# Editing a nanobody against the MIT domain of palB

The site on the MIT domain of the calpain-like protease palB, from Emericella nidulans, posed a mixed chemical problem. Its helices displayed methionine, isoleucine, leucine and alanine side chains among acidic and basic ones. A binder had to cover the nonpolar surface without stranding the neighbouring charges away from water or a polar partner.

Target sequence: MSRTSSAPSQKSLISRALKAERDVITASSQSQALDAAIDAAEHYMKALALTSSSKDRNVLDAKCKEWLTRAEKIKGSEDWRSVA

Starting nanobody sequence: EVQLVESGGGVVQPGGSLRLSCAASGFGFTILAMYWYRQAAGIERELIASISSEGLINYVDSVKGRFTISRDNSENTMYLQMNSLRAEDTGLYYCAALVRDESGRKDLYWGQGTLVTVSS

The predicted pose of the binder on its target:
Amino acid sequence: MSRTSSAPSQKSLISRALKAERDVITASSQSQALDAAIDAAEHYMKALALTSSSKDRNVLDAKCKEWLTRAEKIKGSEDWRSVA
Amino acid sequence: EVQLVESGGGVVQPGGSLRLSCAASGFGFTILAMYWYRQAAGIERELIASISSEGLINYVDSVKGRFTISRDNSENTMYLQMNSLRAEDTGLYYCAALVRDESGRKDLYWGQGTLVTVSS
């Protein structure tokens, strides 16, 4: 059976990451915020793998690092809204 | 719960090699991605390599061509082969894992780190 490719593009992955960032802001629980922060980091990581420009890779690398750091803070903070 | 244990750190001369391991243990999870970070004294922790469950690999420019990340899915173990080591590679090396639990929620875990010292 032939499968139509739907592999996400770099732009689509960045769009998904940006949506996940917004989902952190609107989260109603620590668990939801953590889930969304991890989603953002994961989407940036996948976008980075599809990116060859040195300048664009630097930006995506910084974003992935930022959202992994935010996920860590959300997990370890009882006042998780303050770190979102 | 997931526990990450790093091993393989040590003292090595410039130009030498080390192989780091990160073993993930626990139950009720699926690993989505694993990461290596390093932290030198007085410097912020730096993400240096990542590998996803689909095999997507990324490196920071300073380690490309010298470090190789790999993963053994049968043992939930990640490796970092470090060749052509330099003094600036000295630091505490941590692994981290993004996981999904059986309910589909995502979580992030860190190991305690293993020390790498590159000195003549």
């Amino acid at each position: 059976m032939s499968r139509t490719s739907s592999a996400p593009s770099q732009k689509s992955l960045i769009s998904r990451a940006l949506k996940a960032e917004r989902d952190v802001i609107t989260a109603s629980s620590q668990s939801q915020a953590l889930d969304a922060a991890i989603d953002a980091a994961e989407h940036y990581m996948k976008a980075l793998a599809l990116t060859s420009s040195s300048k664009d890779r630097n930006v995506l690398d910084a974003k992935c690092k930022e959202w992994l750091t935010r996920a860590e803070k959300i997990k370890g903070s009882e006042d998780w809204r303050s770190v979102a | 719960e997931v526990q990450l244990v790093e091993s393989g750190g040590g003292v090595v001369q410039p130009g030498g090699s080390l192989r780091l391991s990160c073993a993930a243990s626990g139950f009720g999870f699926t690993i989505l991605a694993m990461y290596w970070y390093r932290q030198a004294a007085g410097i912020e922790r730096e993400l240096i390599a990542s590998i996803s469950s689909e095999g997507l690999i990324n490196y920071v420019d300073s380690v490309k061509g010298r470090f190789t990340i790999s993963r053994d899915n049968s043992e939930n173990t990640m490796y970092l082969q470090m060749n052509s080591l330099r003094a600036e590679d000295t630091g505490l090396y941590y692994c981290a894992a993004l996981v999904r639990d059986e309910s589909g929620r995502k979580d992030l875990y860190w190991g305690q780190g293993t020390l790498v010292t590159v000195s003549s």

All structures and binding effects described here were computed, and none was measured in an experiment.

In the starting model, the binder's CDR1 and CDR2 loops gathered around target M45, while CDR3 stretched across target I38 toward target K75. Each candidate was built from, and compared with, the parent sequence, meaning the best design at that point. Edits always refer to the binder.

Candidate 1 combined N58M and K106W. In CDR2, N58 had hydrogen-bonded to the backbone of target M45 and rested against target L48 and A49. In CDR3, K106 had contacted target D35 and I38 and formed salt bridges with target D39 and E42. Predicted affinity decreased sharply, and the edits were dropped. The binder could not be placed reliably, so new contacts were unknown. Removing a positive charge from an acidic patch was a plausible cause, though either edit could have contributed.

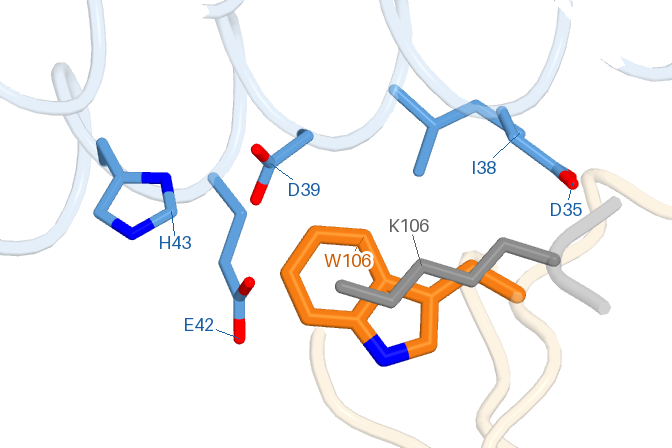
K106W beside target D35, I38, D39 and E42, with the old side chain in gray, the new one in orange and target residues in blue. These views use one predicted model apiece and draw its polar contacts as dashes; a bond that most other predictions lack is treated as absent in the text.

Candidate 2 paired S50L in CDR2 with D107N in CDR3. S50 had only grazed target M45, and D107 had formed a salt bridge with target K75. Predicted binding was improved, and this became the parent sequence. L50 packed against target M45, N107 hydrogen-bonded to target K75, and binder Y35 gained a hydrogen bond to target E72. Keeping a polar partner for the lysine may have offset the lost charge, but the source of the gain was not isolated.

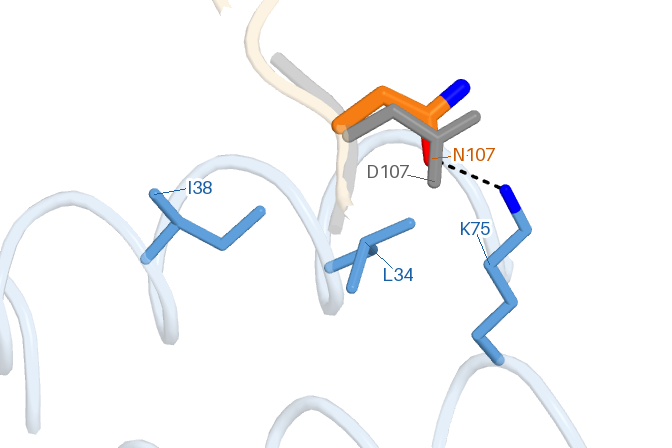
D107N with target L34, I38 and K75.

Candidate 3 carried N58K and R105Y. N58 now hydrogen-bonded to target D61, while R105 in CDR3 lightly brushed target S31 and D35. A large predicted loss followed, leaving the parent sequence in place. No dependable binding geometry emerged. A long side chain may have fitted poorly at position 58, as suspected for methionine, but each had come with another edit.

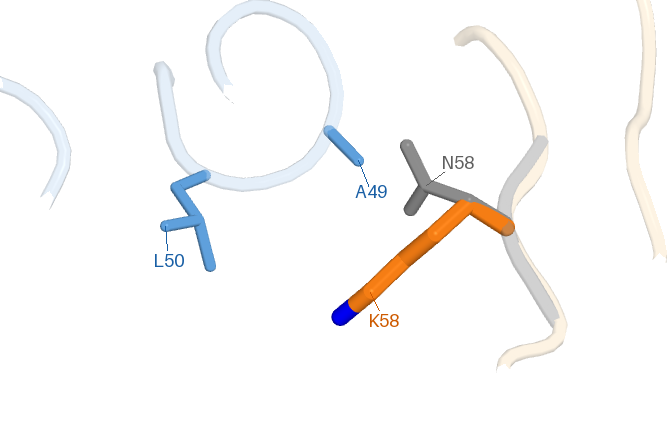
N58K near target A49 and L50, with the old binder laid onto the new pose.

Candidate 4 introduced L98T and N107D, both in CDR3. L98 had lain against target I38 and L68, and N107 had hydrogen-bonded to target K75. Predicted affinity increased, and both edits passed into the parent sequence. The smaller T98 kept only the contact with target I38, while D107 restored the salt bridge. Threonine offers both a methyl group and a hydroxyl, which may have suited the boundary between target I38 and E42.

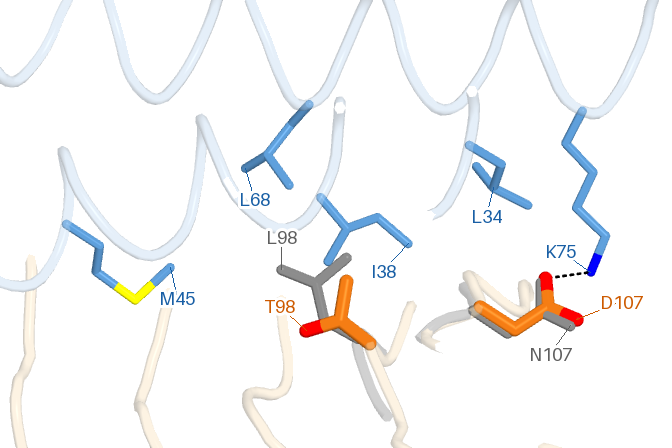
L98T and N107D with target I38, M45, L68 and K75.

Candidate 5 tested L32S in CDR1 and S103R in CDR3. L32 had scarcely reached target E42, and S103 had no persistent contact. Predicted binding was essentially unchanged, so the parent sequence stayed. Binder S32, T98 and R100 all gained polar interactions with target E42, while R103 found no partner. Binder Y35 and L56 lost their packing on target M45, perhaps cancelling any benefit.

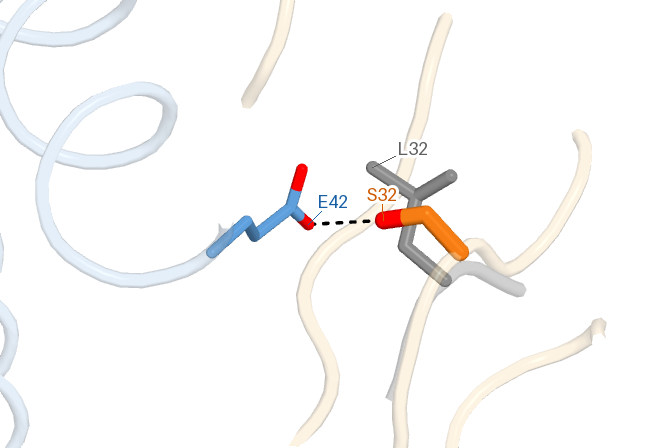
L32S beside target E42.

Candidate 6 brought together L32Y and Y35I in CDR1 with E54W in CDR2. L32 had skimmed target E42, Y35 had covered target M45 and L68, and E54 had made a salt bridge with target K46. The modelled interface deteriorated, and the candidate was set aside. Y32 contacted target E42 and K46, and W54 lay on target M45 and K46, but I35 reached only target L68. The added aromatic packing apparently did not repay the shorter side chain at 35 and the salt bridges lost from binder E54 and K106.

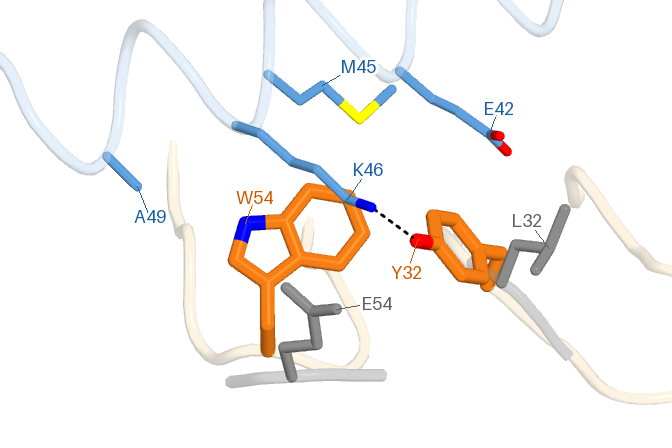
E54W and L32Y with target E42, M45, K46 and A49.

Candidate 7 made the edits L32N and E54D, replacing a marginal contact with target E42 and the salt-bridge partner of target K46. Predicted affinity held about level, and neither edit was kept. N32 hydrogen-bonded to target E42, whereas D54, one methylene shorter than glutamate, hardly reached target K46. One polar interaction seemed to have been traded for another.

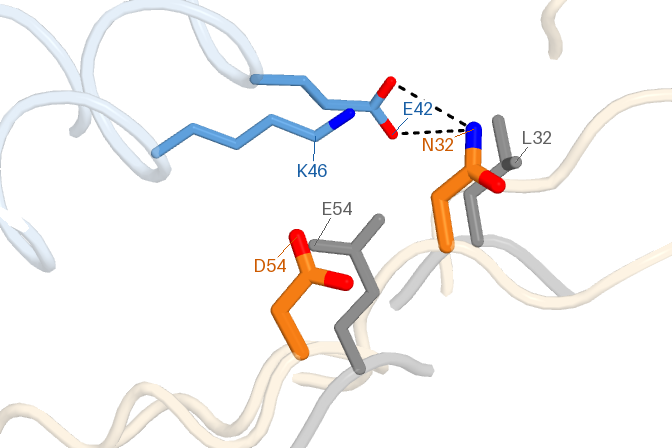
L32N and E54D with target E42 and K46.

Candidate 8 placed E54Y and L56Y in CDR2. E54 had paired with target K46, and L56 had rested on target M45 and A49. Predicted binding was reduced, and the parent sequence was retained. Y54 packed against target K46, while Y56 kept the leucine's contacts and hydrogen-bonded to the backbone of target A49. The cost may have come from losing the charge pair together with the packing of binder A33 and Y35 on target M45.

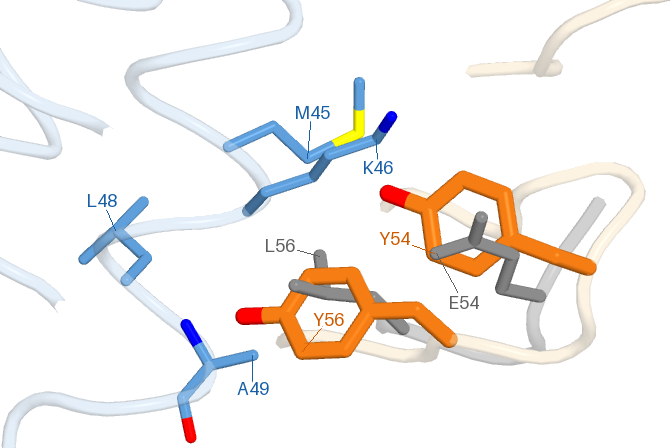
L56Y and E54Y with target M45, K46, L48 and A49.

Candidate 9 joined S52N in CDR2 to L108V in CDR3. S52 had just touched target M45. L108 had packed against target A71 and E72, with its backbone hydrogen-bonded to target K75. There was no clear predicted gain or loss, and the edits were not adopted. N52 settled against target M45, and V108 kept the backbone bond while contacting target I38 and A71. A smaller nonpolar residue therefore appeared tolerable at 108.

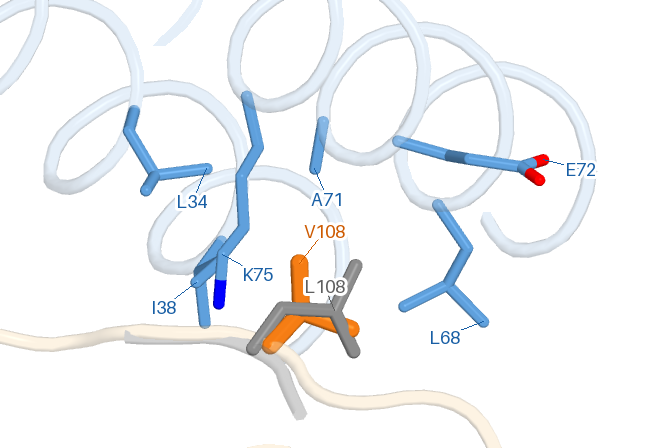
L108V with target I38, A71, E72 and K75.

Candidate 10 comprised L50S, T98I and S103N. L50 had contacted target M45, T98 had contacted target I38, and S103 had no regular partner. Predicted affinity decreased, so the parent sequence stood. S50 still reached target M45, I98 lay against target I38 and E42, and N103 remained free. Putting a wholly nonpolar side chain against a carboxylate may have been unfavorable, although that edit was not tested alone.

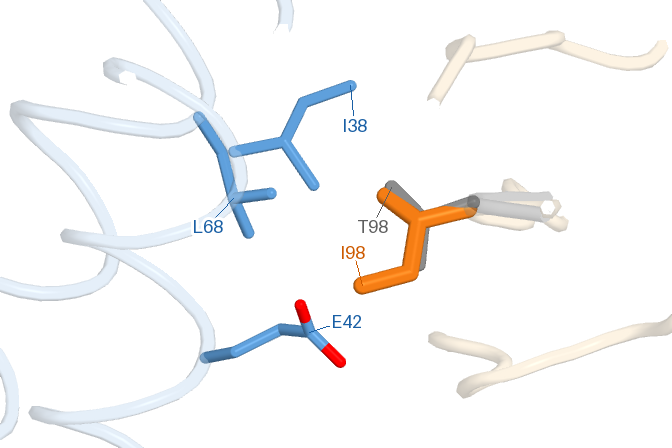
T98I with target I38, E42 and L68.

Candidate 11 coupled L32T with D107I. L32 had been at the fringe of target E42, and D107 had held the salt bridge to target K75. Predicted binding was greatly reduced, and the candidate was discarded. Its placement was too uncertain for contacts to be read. Since small polar residues had been tolerated at 32, suspicion fell mainly on isoleucine, which could offer the target lysine neither a charge nor a side-chain hydrogen bond.

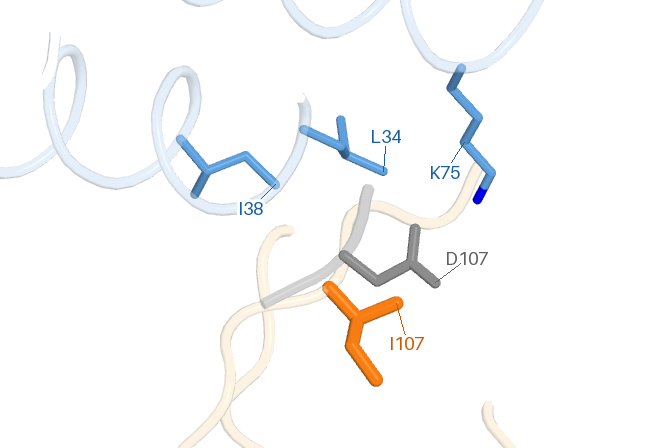
D107I with target L34, I38 and K75.

Candidate 12 contained L50S and E102S. L50 had leaned on target M45, while E102 in CDR3 made no lasting contact. The modelled interface was about as favorable as before, and the parent sequence remained. S50 maintained contact with target M45, and binder N58 gained hydrogen bonds to the backbone of target M45 and A49, though binder L56 left the methionine. This suggested that leucine was dispensable at 50.

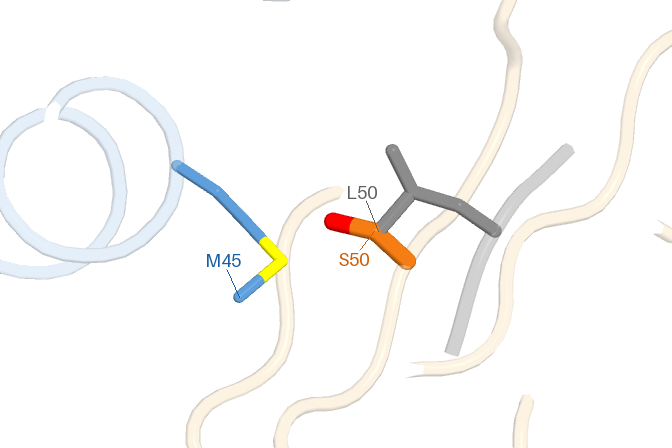
L50S beside target M45.

Candidate 13 introduced N58Y and T98Y. N58 had touched target L48 and hydrogen-bonded to target D61, and T98 had sat against target I38. The predicted loss was large, and both edits were rejected. The model gave no trustworthy arrangement of the complex. Crowding was a reasonable guess, since both rings replaced compact side chains already in contact with the target.

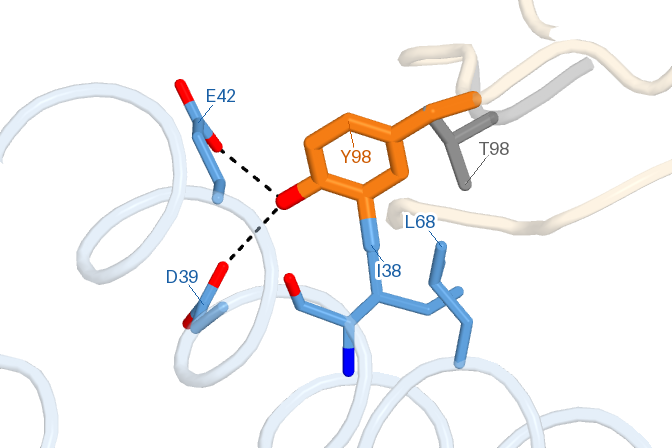
T98Y with target I38, D39, E42 and L68.

Candidate 14 combined T98L and L108S. T98 had packed against target I38, and L108 against target A71 and E72. The modelled interface deteriorated, leaving the parent sequence as it was. L98 reached target I38 and L68, while S108 kept the backbone bond to target K75 but lost the side-chain packing. Serine probably provided too little nonpolar surface where valine had sufficed, and removing the hydroxyl at 98 may also have mattered.

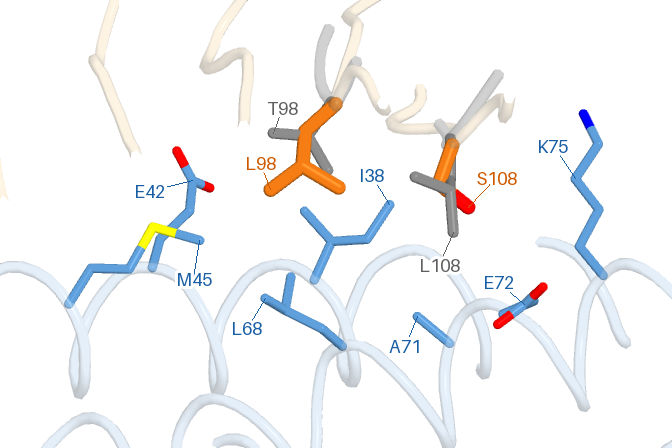
L108S and T98L with target I38, L68, A71, E72 and K75.

Candidate 15 paired L56S with Y109D. L56 had covered target M45 and A49, and Y109 in CDR3 had made only glancing contact with target K75. Predicted affinity decreased, and neither edit went forward. D109 formed a salt bridge with target K75, but S56 only brushed target A49. An extra partner for a lysine already served by binder D107 may have been worth less than the lost nonpolar cover.

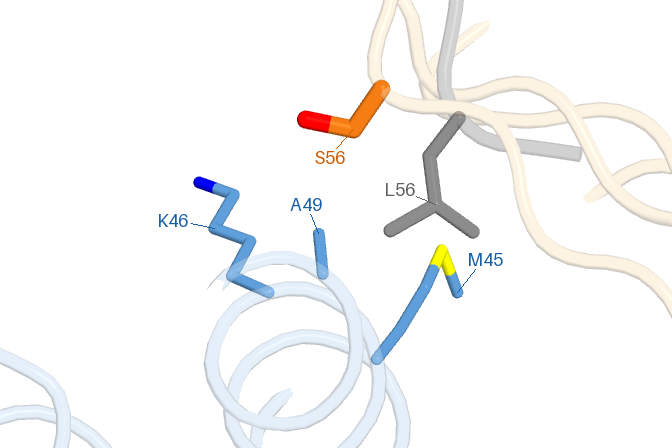
L56S with target M45, K46 and A49.

Candidate 16 tested Y35I with S52I. Y35 had spanned target M45 and L68, while S52 had sat at the edge of target M45. Predicted binding was strongly reduced, and the parent sequence was kept. I35 contacted only target L68. I52 packed on target M45, but binder L50 and L56 lost that contact, and binder E54 lost its salt bridge. The branched replacements may have shifted how CDR2 sat on the helix.

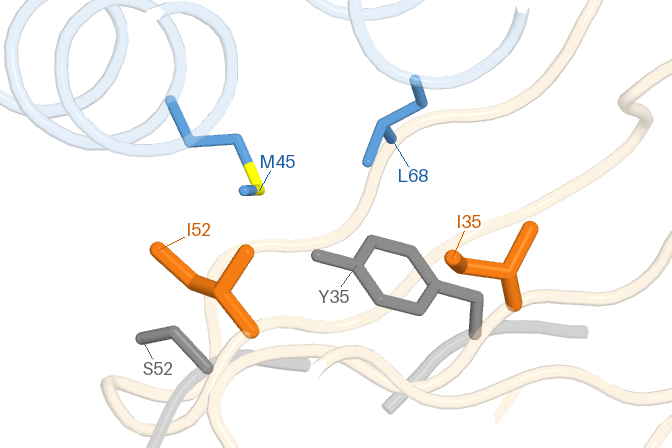
Y35I and S52I with target M45 and L68.

Candidate 17 carried A33F in CDR1 along with L50S and L56R. All three old residues had touched target M45, and L56 also target A49. Predicted affinity showed little change, and the edits were left behind. F33 spread over target E42, M45 and K46, S50 barely met target M45, and R56 lay against target A49. The ring may have compensated for thinner packing nearby and for the loss of binder E54's salt bridge.

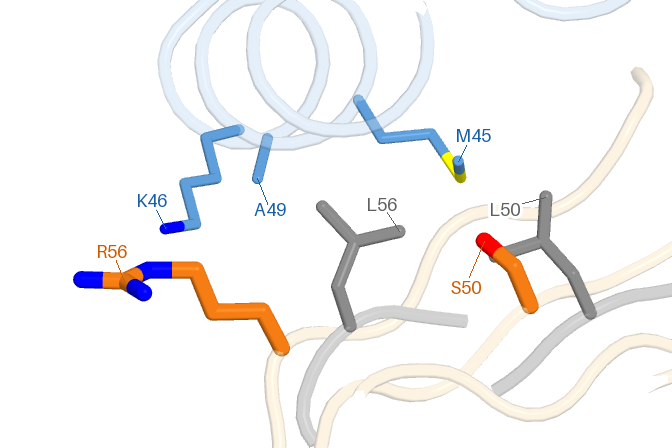
L56R and L50S with target M45, K46 and A49.

Candidate 18 combined L32S, L50S and S53R. L32 had grazed target E42, L50 had packed against target M45, and S53 in CDR2 had no stable contact. The result was a predicted gain, and this became the parent sequence. Both serines kept the contacts of the leucines they replaced, and R53 found no steady partner. Binder S52 gained packing on target K46, and binder N58 bonded to the backbone of target M45 and A49. Those backbone bonds had also appeared without a gain in candidate 12, so the contacts did not fully explain the outcome.

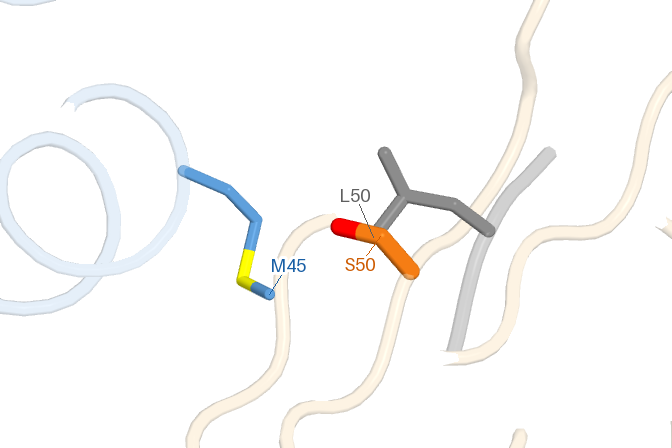
L50S next to target M45.

Candidate 18 was the best design overall, with a confidently modelled interface and a large predicted gain over the start. Because positions 50 and 107 had reverted, its net edits were L32S, S53R and L98T.

Final sequence: EVQLVESGGGVVQPGGSLRLSCAASGFGFTISAMYWYRQAAGIERELIASISREGLINYVDSVKGRFTISRDNSENTMYLQMNSLRAEDTGLYYCAATVRDESGRKDLYWGQGTLVTVSS

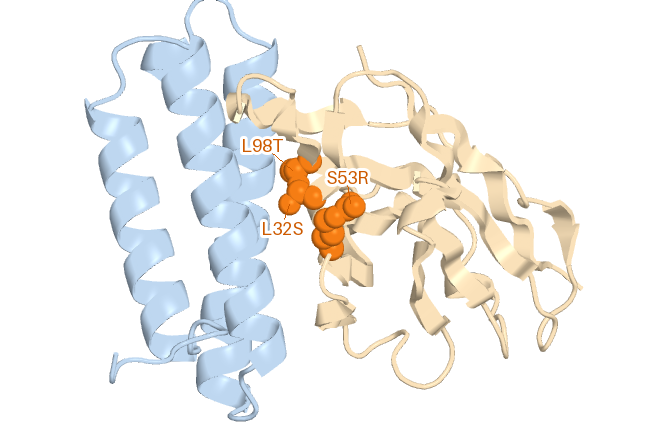
The whole final complex, with the target in pale blue, the binder in pale orange and the side chains changed by L32S, S53R and L98T as orange spheres.

The predictions favored a binder that covered the nonpolar centre of this site and met the surrounding charges with polar partners. In the final model, binder Y35 lay on target L68, binder S50 and S52 on target M45, binder L56 on target K46 and A49, and binder L108 on target A71 and E72. The preferred side chains appeared to be tyrosine at 35, one long enough to pack at 56, and leucine or valine at 108. Compact polar residues were favored at 58, where asparagine bonded to the target backbone, and at 98, where threonine both touched target I38 and hydrogen-bonded to target E42. Around them, binder K106 paired with target D39, binder E54 with target K46, binder R45 with target E72, and binder D107 with target K75, although asparagine also served at 107.

The predictions disfavored larger residues at 58 and 98, isoleucine at 35 or 107, aromatics at 54 or 106, and serine at 56 or 108. Each of these came with other edits, so the individual warnings remain inferences. Across the candidates, an added contact often brought no predicted gain when existing packing or charge pairing was lost along with it.